User: The target is [ribosomal protein bS18]-alanine N-acetyltransferase from Actinomycetota.

Target sequence: MSRAIRPMVPRDLSQVCAIERDVYTHEWSLSLFEQELQRDTSIALVCEDGGRVVGYLVADMFVDVWHVMNVAVHYGYRRMHVASDLLGAYFDITERRAHRGHTLEVRASNQAAIDLYRSYGFVGTGIRPRYYEDNSEDALIMWKDWDGDTA

Starting minibinder: EYTIRRDGDVLEITGRDGDRRPELIVHVDRDSGDDKPRYFLERRNMSPDEFHQMKKESNDEVEDFVR

This is the structural model for those sequences.
Amino acid sequence: MSRAIRPMVPRDLSQVCAIERDVYTHEWSLSLFEQELQRDTSIALVCEDGGRVVGYLVADMFVDVWHVMNVAVHYGYRRMHVASDLLGAYFDITERRAHRGHTLEVRASNQAAIDLYRSYGFVGTGIRPRYYEDNSEDALIMWKDWDGDTA
Amino acid sequence: EYTIRRDGDVLEITGRDGDRRPELIVHVDRDSGDDKPRYFLERRNMSPDEFHQMKKESNDEVEDFVR
Repeated sequence: MSRAIRPMVPRDLSQVCAIERDVYTHEWSLSLFEQELQRDTSIALVCEDGGRVVGYLVADMFVDVWHVMNVAVHYGYRRMHVASDLLGAYFDITERRAHRGHTLEVRASNQAAIDLYRSYGFVGTGIRPRYYEDNSEDALIMWKDWDGDTA
Repeated sequence: EYTIRRDGDVLEITGRDGDRRPELIVHVDRDSGDDKPRYFLERRNMSPDEFHQMKKESNDEVEDFVR
């Protein structure tokens, strides 16, 4: 198995969009994407298996909170720990510096993702009614505090 | 160019782009902490480029709002 987590690069965007067709439909220009990768305020990761992008994670810090904007896995790679590997790498980056915490939205019906996020210390903090445009599904808003006090 | 409106625990930053009107909405939970309450961003009708521009242009207002 040759699966690896690495920074997302512009050539990944076609495969990323194929995984999550409705969330990242507005492509960044290559120069803006490259600039964002060099900033402490953006994280974009891919999980690559044998040259294929099989999952990705995008997050942005605004002010002092990490906003996990998307975590998606190729449907043929579900139940293979791709999402947990992406989250693990994300926390390896984010938890080195003080911040207020992390937040995300998840479909209220996506119990597998909710359970995964809970296993990392996310808790439900609110509901956004009819948040998802495709089926008017509610979003569960989840929050995780910074784990800076690990000693 | 955009407008910034504050309504209780919600700050709305609305851009002008013909019919689209990209919005960045900051939701703060004042009950979650005294000094650093939890908050999250909701993005509507917003491309990644618009999001980064709005973050840059609204940073100070959002920082004050979530304080």

Expert: All structures and outcomes here are model predictions, not experimental measurements.

User: What happens with binder edits Arg38 to His and Phe51 to Tyr?

Expert: Arg38, on the binder's fourth strand, touches target Trp143 and forms a salt bridge with Asp145; Phe51, on its helix, meets target Met69. The variant ranks worse, so the start remains the incumbent. The pose shifts, with His38 hydrogen-bonding to Asp145 and Tyr51 only grazing target Asp60 and Met69. Looser helix packing may contribute.

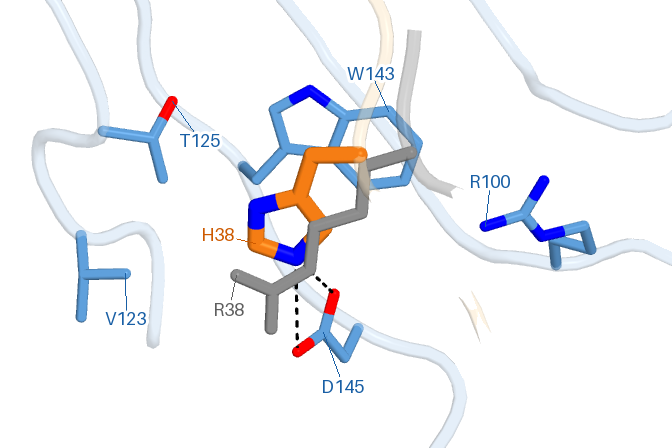
Arg38 to His, with the old side chain gray, the new one orange, and target residues including Trp143 and Asp145 blue. In every panel, a dashed line is a polar contact in that particular model; the text goes by what most predictions agree on, which may be fewer bonds.

User: And Arg38 to Glu with Pro48 to Met?

Expert: Arg38 pairs with target Asp145, while helical Pro48 rests on target Trp28. Computed binding goes down sharply, and no reliable pose emerges. Glutamate might repel Asp145, though either edit could be responsible.

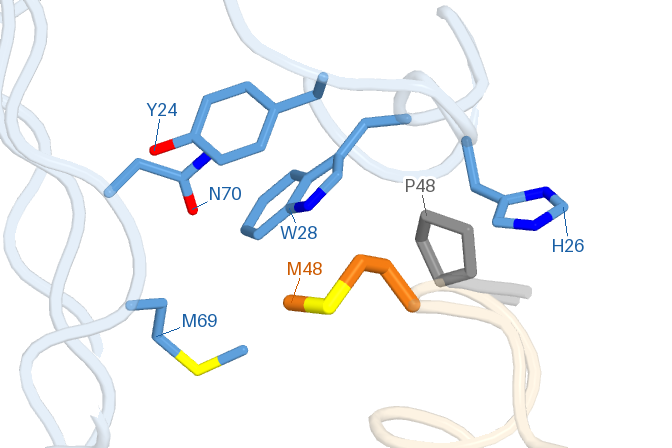
Pro48 to Met, with target Tyr24, Trp28 and Met69.

User: What about Arg38 to Val and Phe51 to Leu?

Expert: The original residues lie against target Trp143 and Met69, respectively. The predicted effect is strongly negative. The binder's placement is uncertain, but shorter side chains may cover these surfaces poorly.

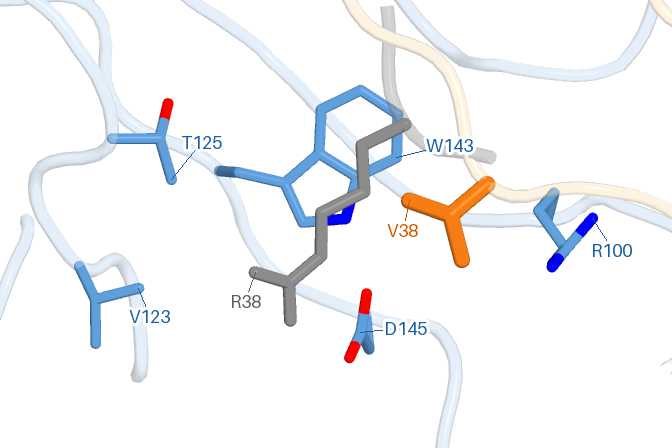
Arg38 to Val, with target Trp143 and Asp145.

User: In the helix, how do Asp49 to Leu and Lys55 to Leu fare?

Expert: Asp49 touches target Leu32; Lys55 meets target Phe62 and forms a salt bridge with Asp60. The pair is computed to be unfavorable. There is no dependable pose, though two leucines may suit this partly charged surface less well.

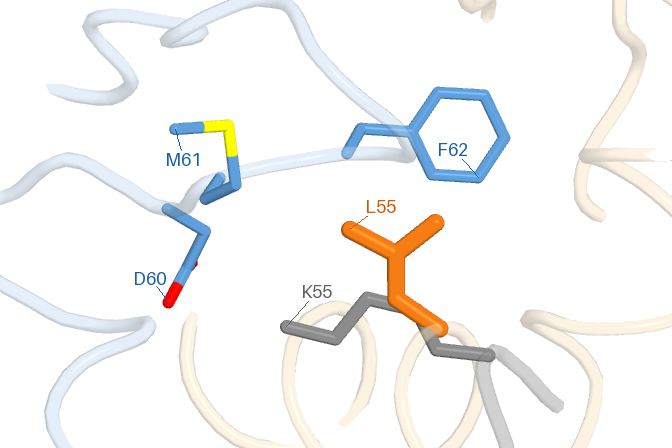
Lys55 to Leu, with target Asp60, Met61 and Phe62.

User: What of Phe40 to Val and Val62 to Ile?

Expert: Strand residue Phe40 contacts target Thr103, Arg128 and Ile141; helix residue Val62 contacts target Phe62 and Val63. This ranks worse. Val40 trades Arg128 for target Trp143, and Ile62 keeps only Val63. Binder Arg43 also leaves target Met69, so lost packing is a plausible cause.

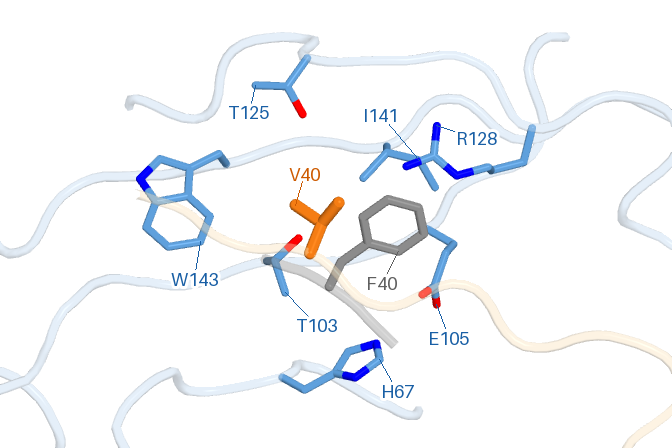
Phe40 to Val, with target Thr103, Arg128 and Ile141.

User: And Leu41 to Phe with Arg43 to Glu?

Expert: On the strand, Leu41 touches target Phe62 and His67, and Arg43 touches target Met69. Computed binding goes down, with no trustworthy pose. The ring may be too bulky, or the charge reversal poorly tolerated.

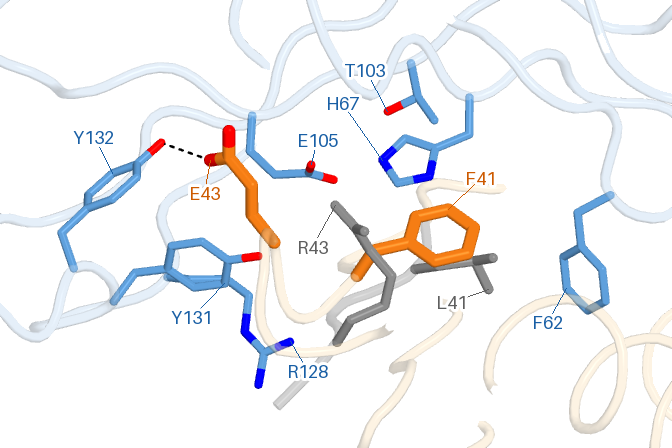
Leu41 to Phe and Arg43 to Glu, with target Phe62, His67 and Glu105.

User: What about Tyr39 to Met and Leu41 to Ala?

Expert: Strand residue Tyr39 hydrogen-bonds to target Asp64 and the Phe62 backbone, and touches Val65 and Arg100. Leu41 meets target Phe62 and His67. The variant ranks better and becomes the incumbent, carrying both edits forward.

Met39 lies against Phe62 and Val65, while Ala41 keeps leucine's partners and adds a backbone hydrogen bond to His67. The smaller side chains may let the strand settle closer, outweighing the loss of tyrosine's hydrogen bonds and binder Arg38's salt bridge. Neither edit can be credited alone.

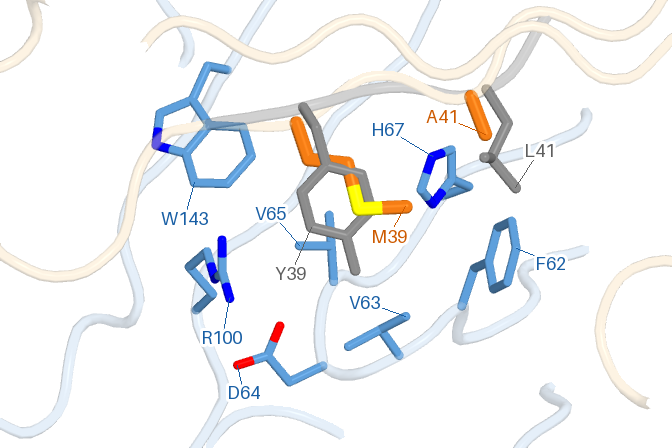
Tyr39 to Met and Leu41 to Ala, with target Phe62, Val65 and His67.

User: How do Ala41 to Pro and Lys56 to Leu fare?

Expert: Ala41's backbone bonds to target His67; helical Lys56 forms a salt bridge with target Glu36. The predicted effect is strongly negative, and the pose is unresolved. Proline lacks an amide hydrogen and may distort the strand, while leucine cannot pair with a charge.

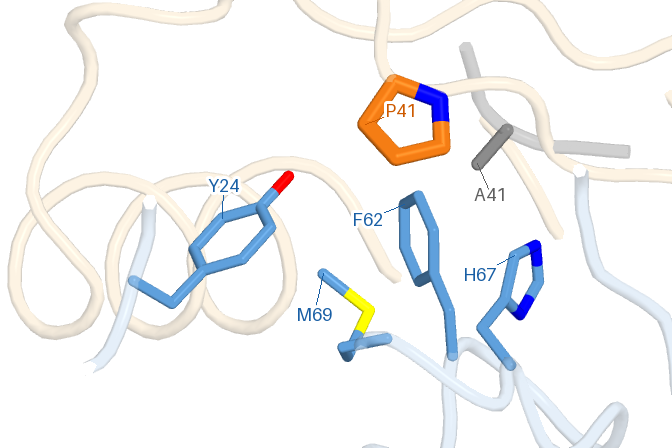
Ala41 to Pro, overlaid on the earlier pose, with target Phe62 and His67.

User: And Pro37 to Lys with Met39 to Val?

Expert: Loop residue Pro37 makes a backbone hydrogen bond to target Arg100; Met39 touches target Phe62 and Val65. This ranks far worse, without a credible pose. The loop may become too flexible, or valine may lack the reach.

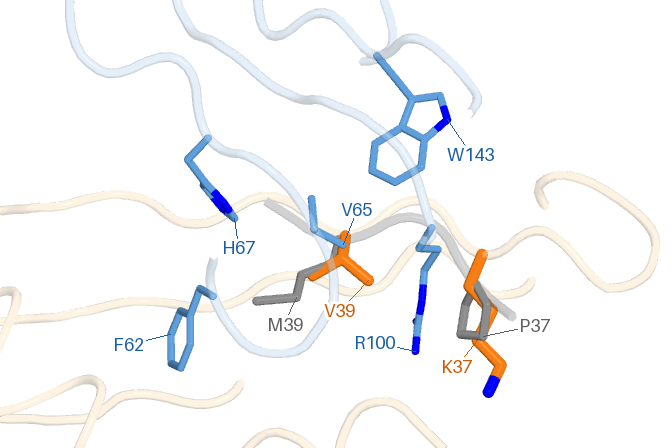
Met39 to Val and Pro37 to Lys, overlaid on the earlier pose, with target Phe62, Val65 and Arg100.

User: What of Phe40 to Met and Glu42 to Phe?

Expert: Phe40 now meets target Thr103, Glu105 and Ile141. Along the strand, Glu42 touches target Tyr131 and pairs with Arg128. Computed binding goes down steeply. New contacts are uncertain, but removing that salt bridge may contribute.

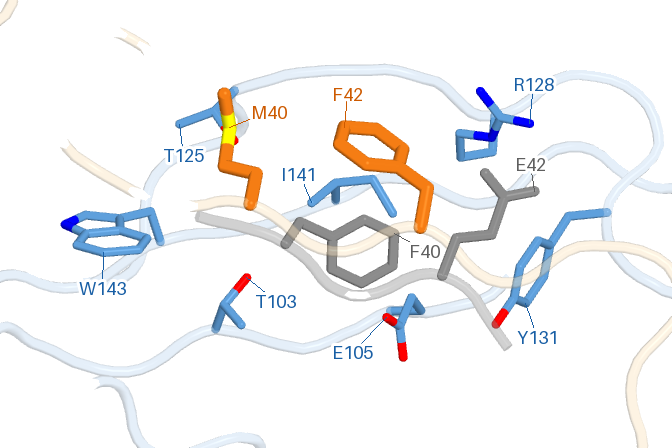
Phe40 to Met and Glu42 to Phe, with target Glu105, Arg128 and Tyr131.

User: What about Lys36 to Ile and His52 to Tyr?

Expert: Loop residue Lys36 lies against target Arg100; helical His52 hydrogen-bonds to target Glu36 and Asp60. The variant is computed to be highly unfavorable and cannot be placed reliably. Tyrosine may fit those acids poorly, although the loop edit could matter as much.

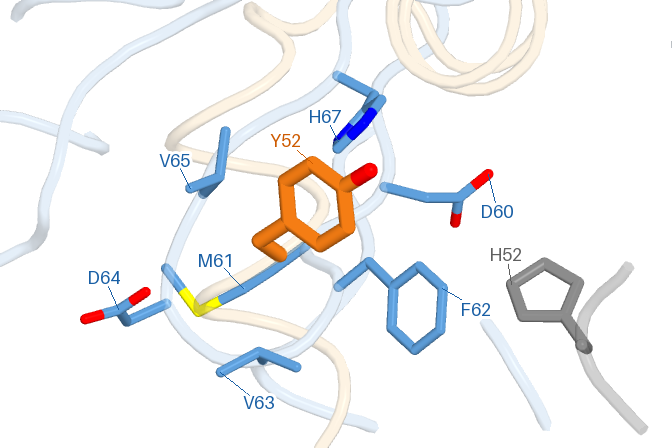
His52 to Tyr, overlaid on the earlier pose, with target Asp60 and Phe62.

User: And Phe40 to Lys with Glu63 to Asp?

Expert: Phe40 sits against target Thr103, Glu105 and Ile141, and helical Glu63 against target Val63. This ranks far worse, leaving the pose in doubt. Lysine could in principle pair with Glu105, but burying its charge may be costly, and aspartate tends to weaken helices.

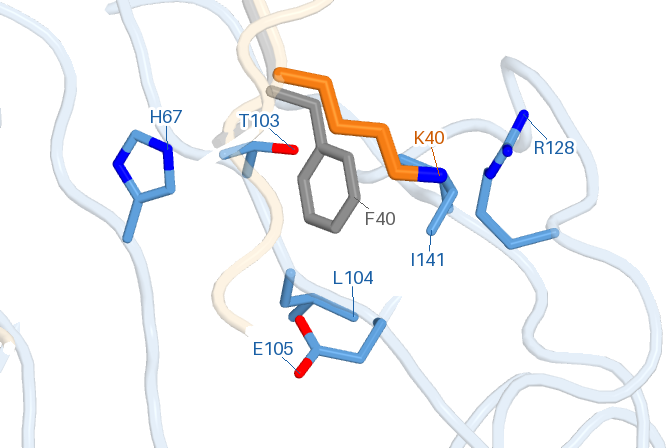
Phe40 to Lys, overlaid on the earlier pose, with target Thr103, Glu105 and Ile141.

User: How do Lys36 to Arg and Asp49 to Glu fare?

Expert: Lys36 touches target Arg100, and Asp49 target Leu32. The predicted effect is strongly negative even though both charges are preserved. With no reliable pose, the contacts offer no explanation.

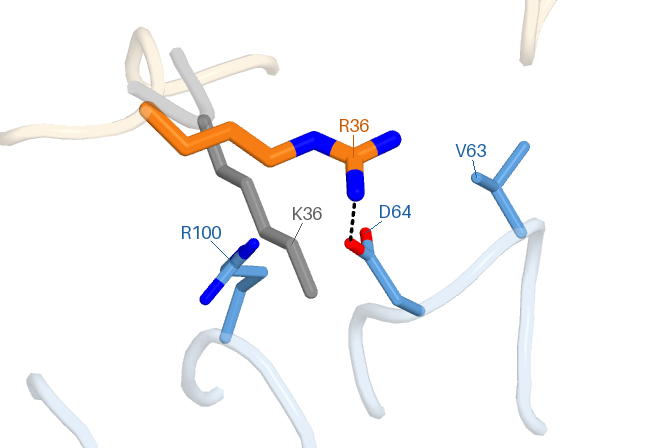
Lys36 to Arg, with target Asp64 and Arg100.

User: What of Ala41 to Thr and Val62 to Asp?

Expert: Both original residues touch target Phe62, with Ala41 also meeting target His67 and Val62 target Val63. Computed binding goes down greatly, and no clear pose results. Branched threonine may crowd the strand, while aspartate would bring charge to a nonpolar patch.

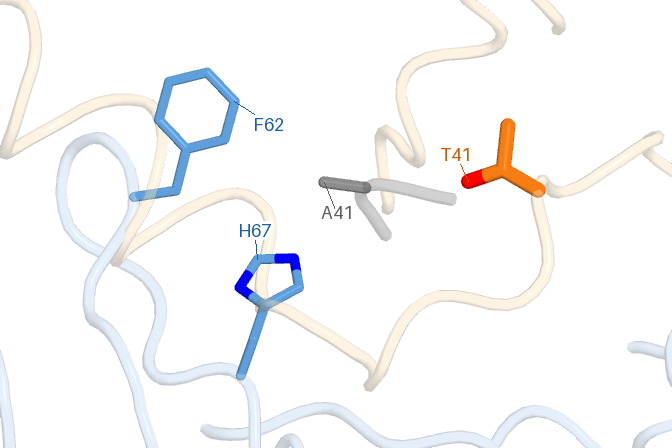
Ala41 to Thr, overlaid on the earlier pose, with target Phe62 and His67.

User: And Lys36 to Tyr with Ser58 to Trp?

Expert: Lys36 rests on target Arg100, while helical Ser58 just brushes target Phe62. The variant ranks far worse. Its geometry is uncertain, so crowding by the large rings is only a guess.

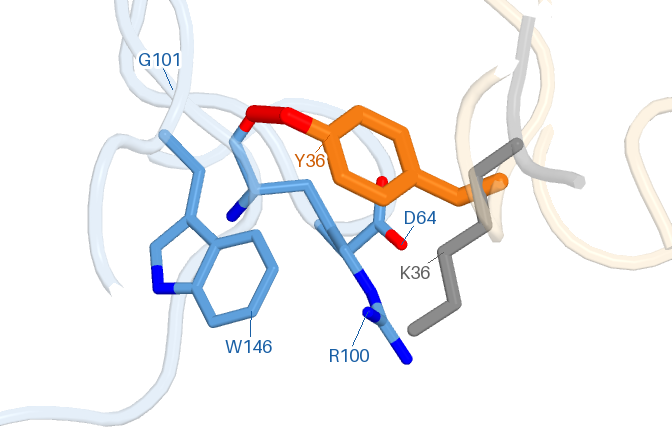
Lys36 to Tyr, with target Asp64 and Arg100.

User: What about Arg44 to Phe and Phe51 to Leu?

Expert: Strand residue Arg44 sits near the like charge of target Arg128; Phe51 contacts target Met69. The pair is computed to be very unfavorable, with no settled pose. Any relief of repulsion may be outweighed by losing the ring at binder position 51, though that edit is not isolated.

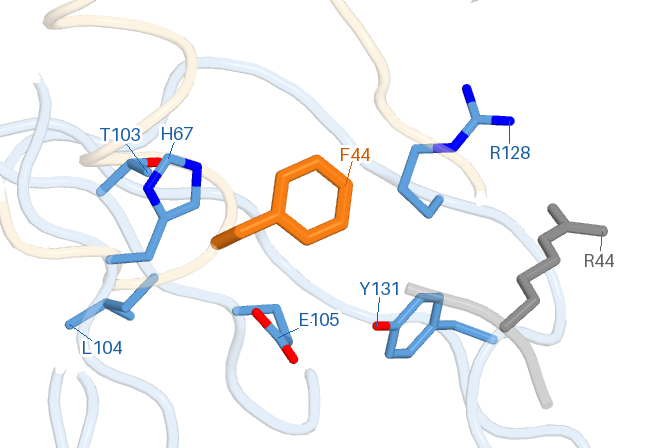
Arg44 to Phe, overlaid on the earlier pose, with target Arg128 and Tyr131.

User: How do Phe40 to Asn and Lys56 to Arg fare?

Expert: Phe40 touches target Thr103, Glu105 and Ile141; Lys56 pairs with target Glu36 but lies near target Arg39. Computed binding goes up, and both edits enter the incumbent.

Asn40 hydrogen-bonds to Thr103 and Glu105 while still touching Ile141. Arg56 keeps the salt bridge without the close like charge, and binder Met39 gains target His67. A neutral amide probably suits this partly polar site, but either edit could drive the gain.

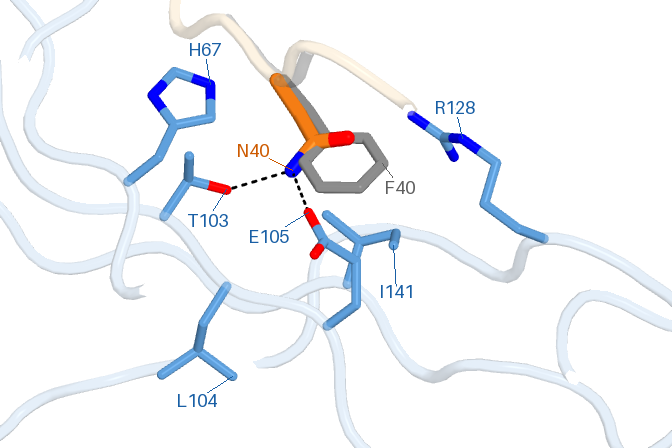
Phe40 to Asn, with target Thr103, Glu105 and Ile141.

User: And Ala41 to Leu with Pro48 to Leu?

Expert: Ala41 touches target Phe62 and bonds through its backbone to His67; Pro48 now meets target Leu32. This ranks far worse. Leu48 adds target Trp28 and Met69, but Leu41 lacks the backbone bond, and binder Met39 loses His67. The extra packing may not compensate for a poorly seated strand.

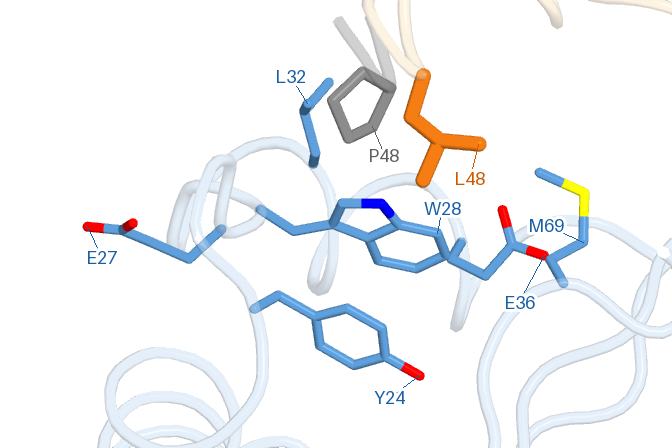
Pro48 to Leu, with target Trp28, Leu32 and Met69.

User: Which design is best overall, and what does this target want?

Expert: The incumbent, carrying Tyr39 to Met, Phe40 to Asn, Leu41 to Ala and Lys56 to Arg, ranks far better than the start and has a confidently predicted interface.

Final sequence: EYTIRRDGDVLEITGRDGDRRPELIVHVDRDSGDDKPRMNAERRNMSPDEFHQMKRESNDEVEDFVR

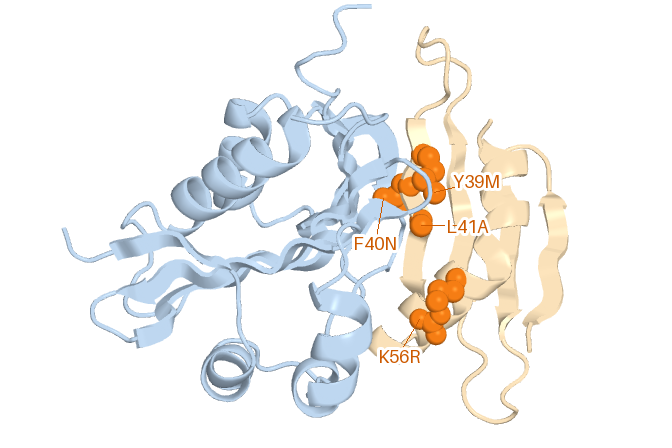
The whole final complex, with the target pale blue, the binder pale orange, and side chains that differ from the start as orange spheres.

The predictions favor a binder strand with a flexible nonpolar side chain at 39 against target Phe62, Val65 and His67, and a neutral hydrogen-bonding one at 40 for target Thr103 and Glu105. They favor a small residue at 41, whose backbone bonds to target His67. Around these, binder Arg38 covers target Trp143, while binder Glu42 and Arg43 form salt bridges with target Arg128 and Glu105, respectively.

In the helix, the favored design keeps nonpolar Phe51 on target Met69 and Val62 on target Phe62 and Val63, with binder His52 and Arg56 facing the acidic target Glu36. In the loop, it retains Lys36 and Pro37 beside target Arg100.

The predictions argue against bulk, branching or proline at binder position 41, charge at 40 or 62, and replacing binder Lys36, Arg38, Pro48 or Phe51. Because every variant pairs two edits, these preferences for individual positions remain inferences.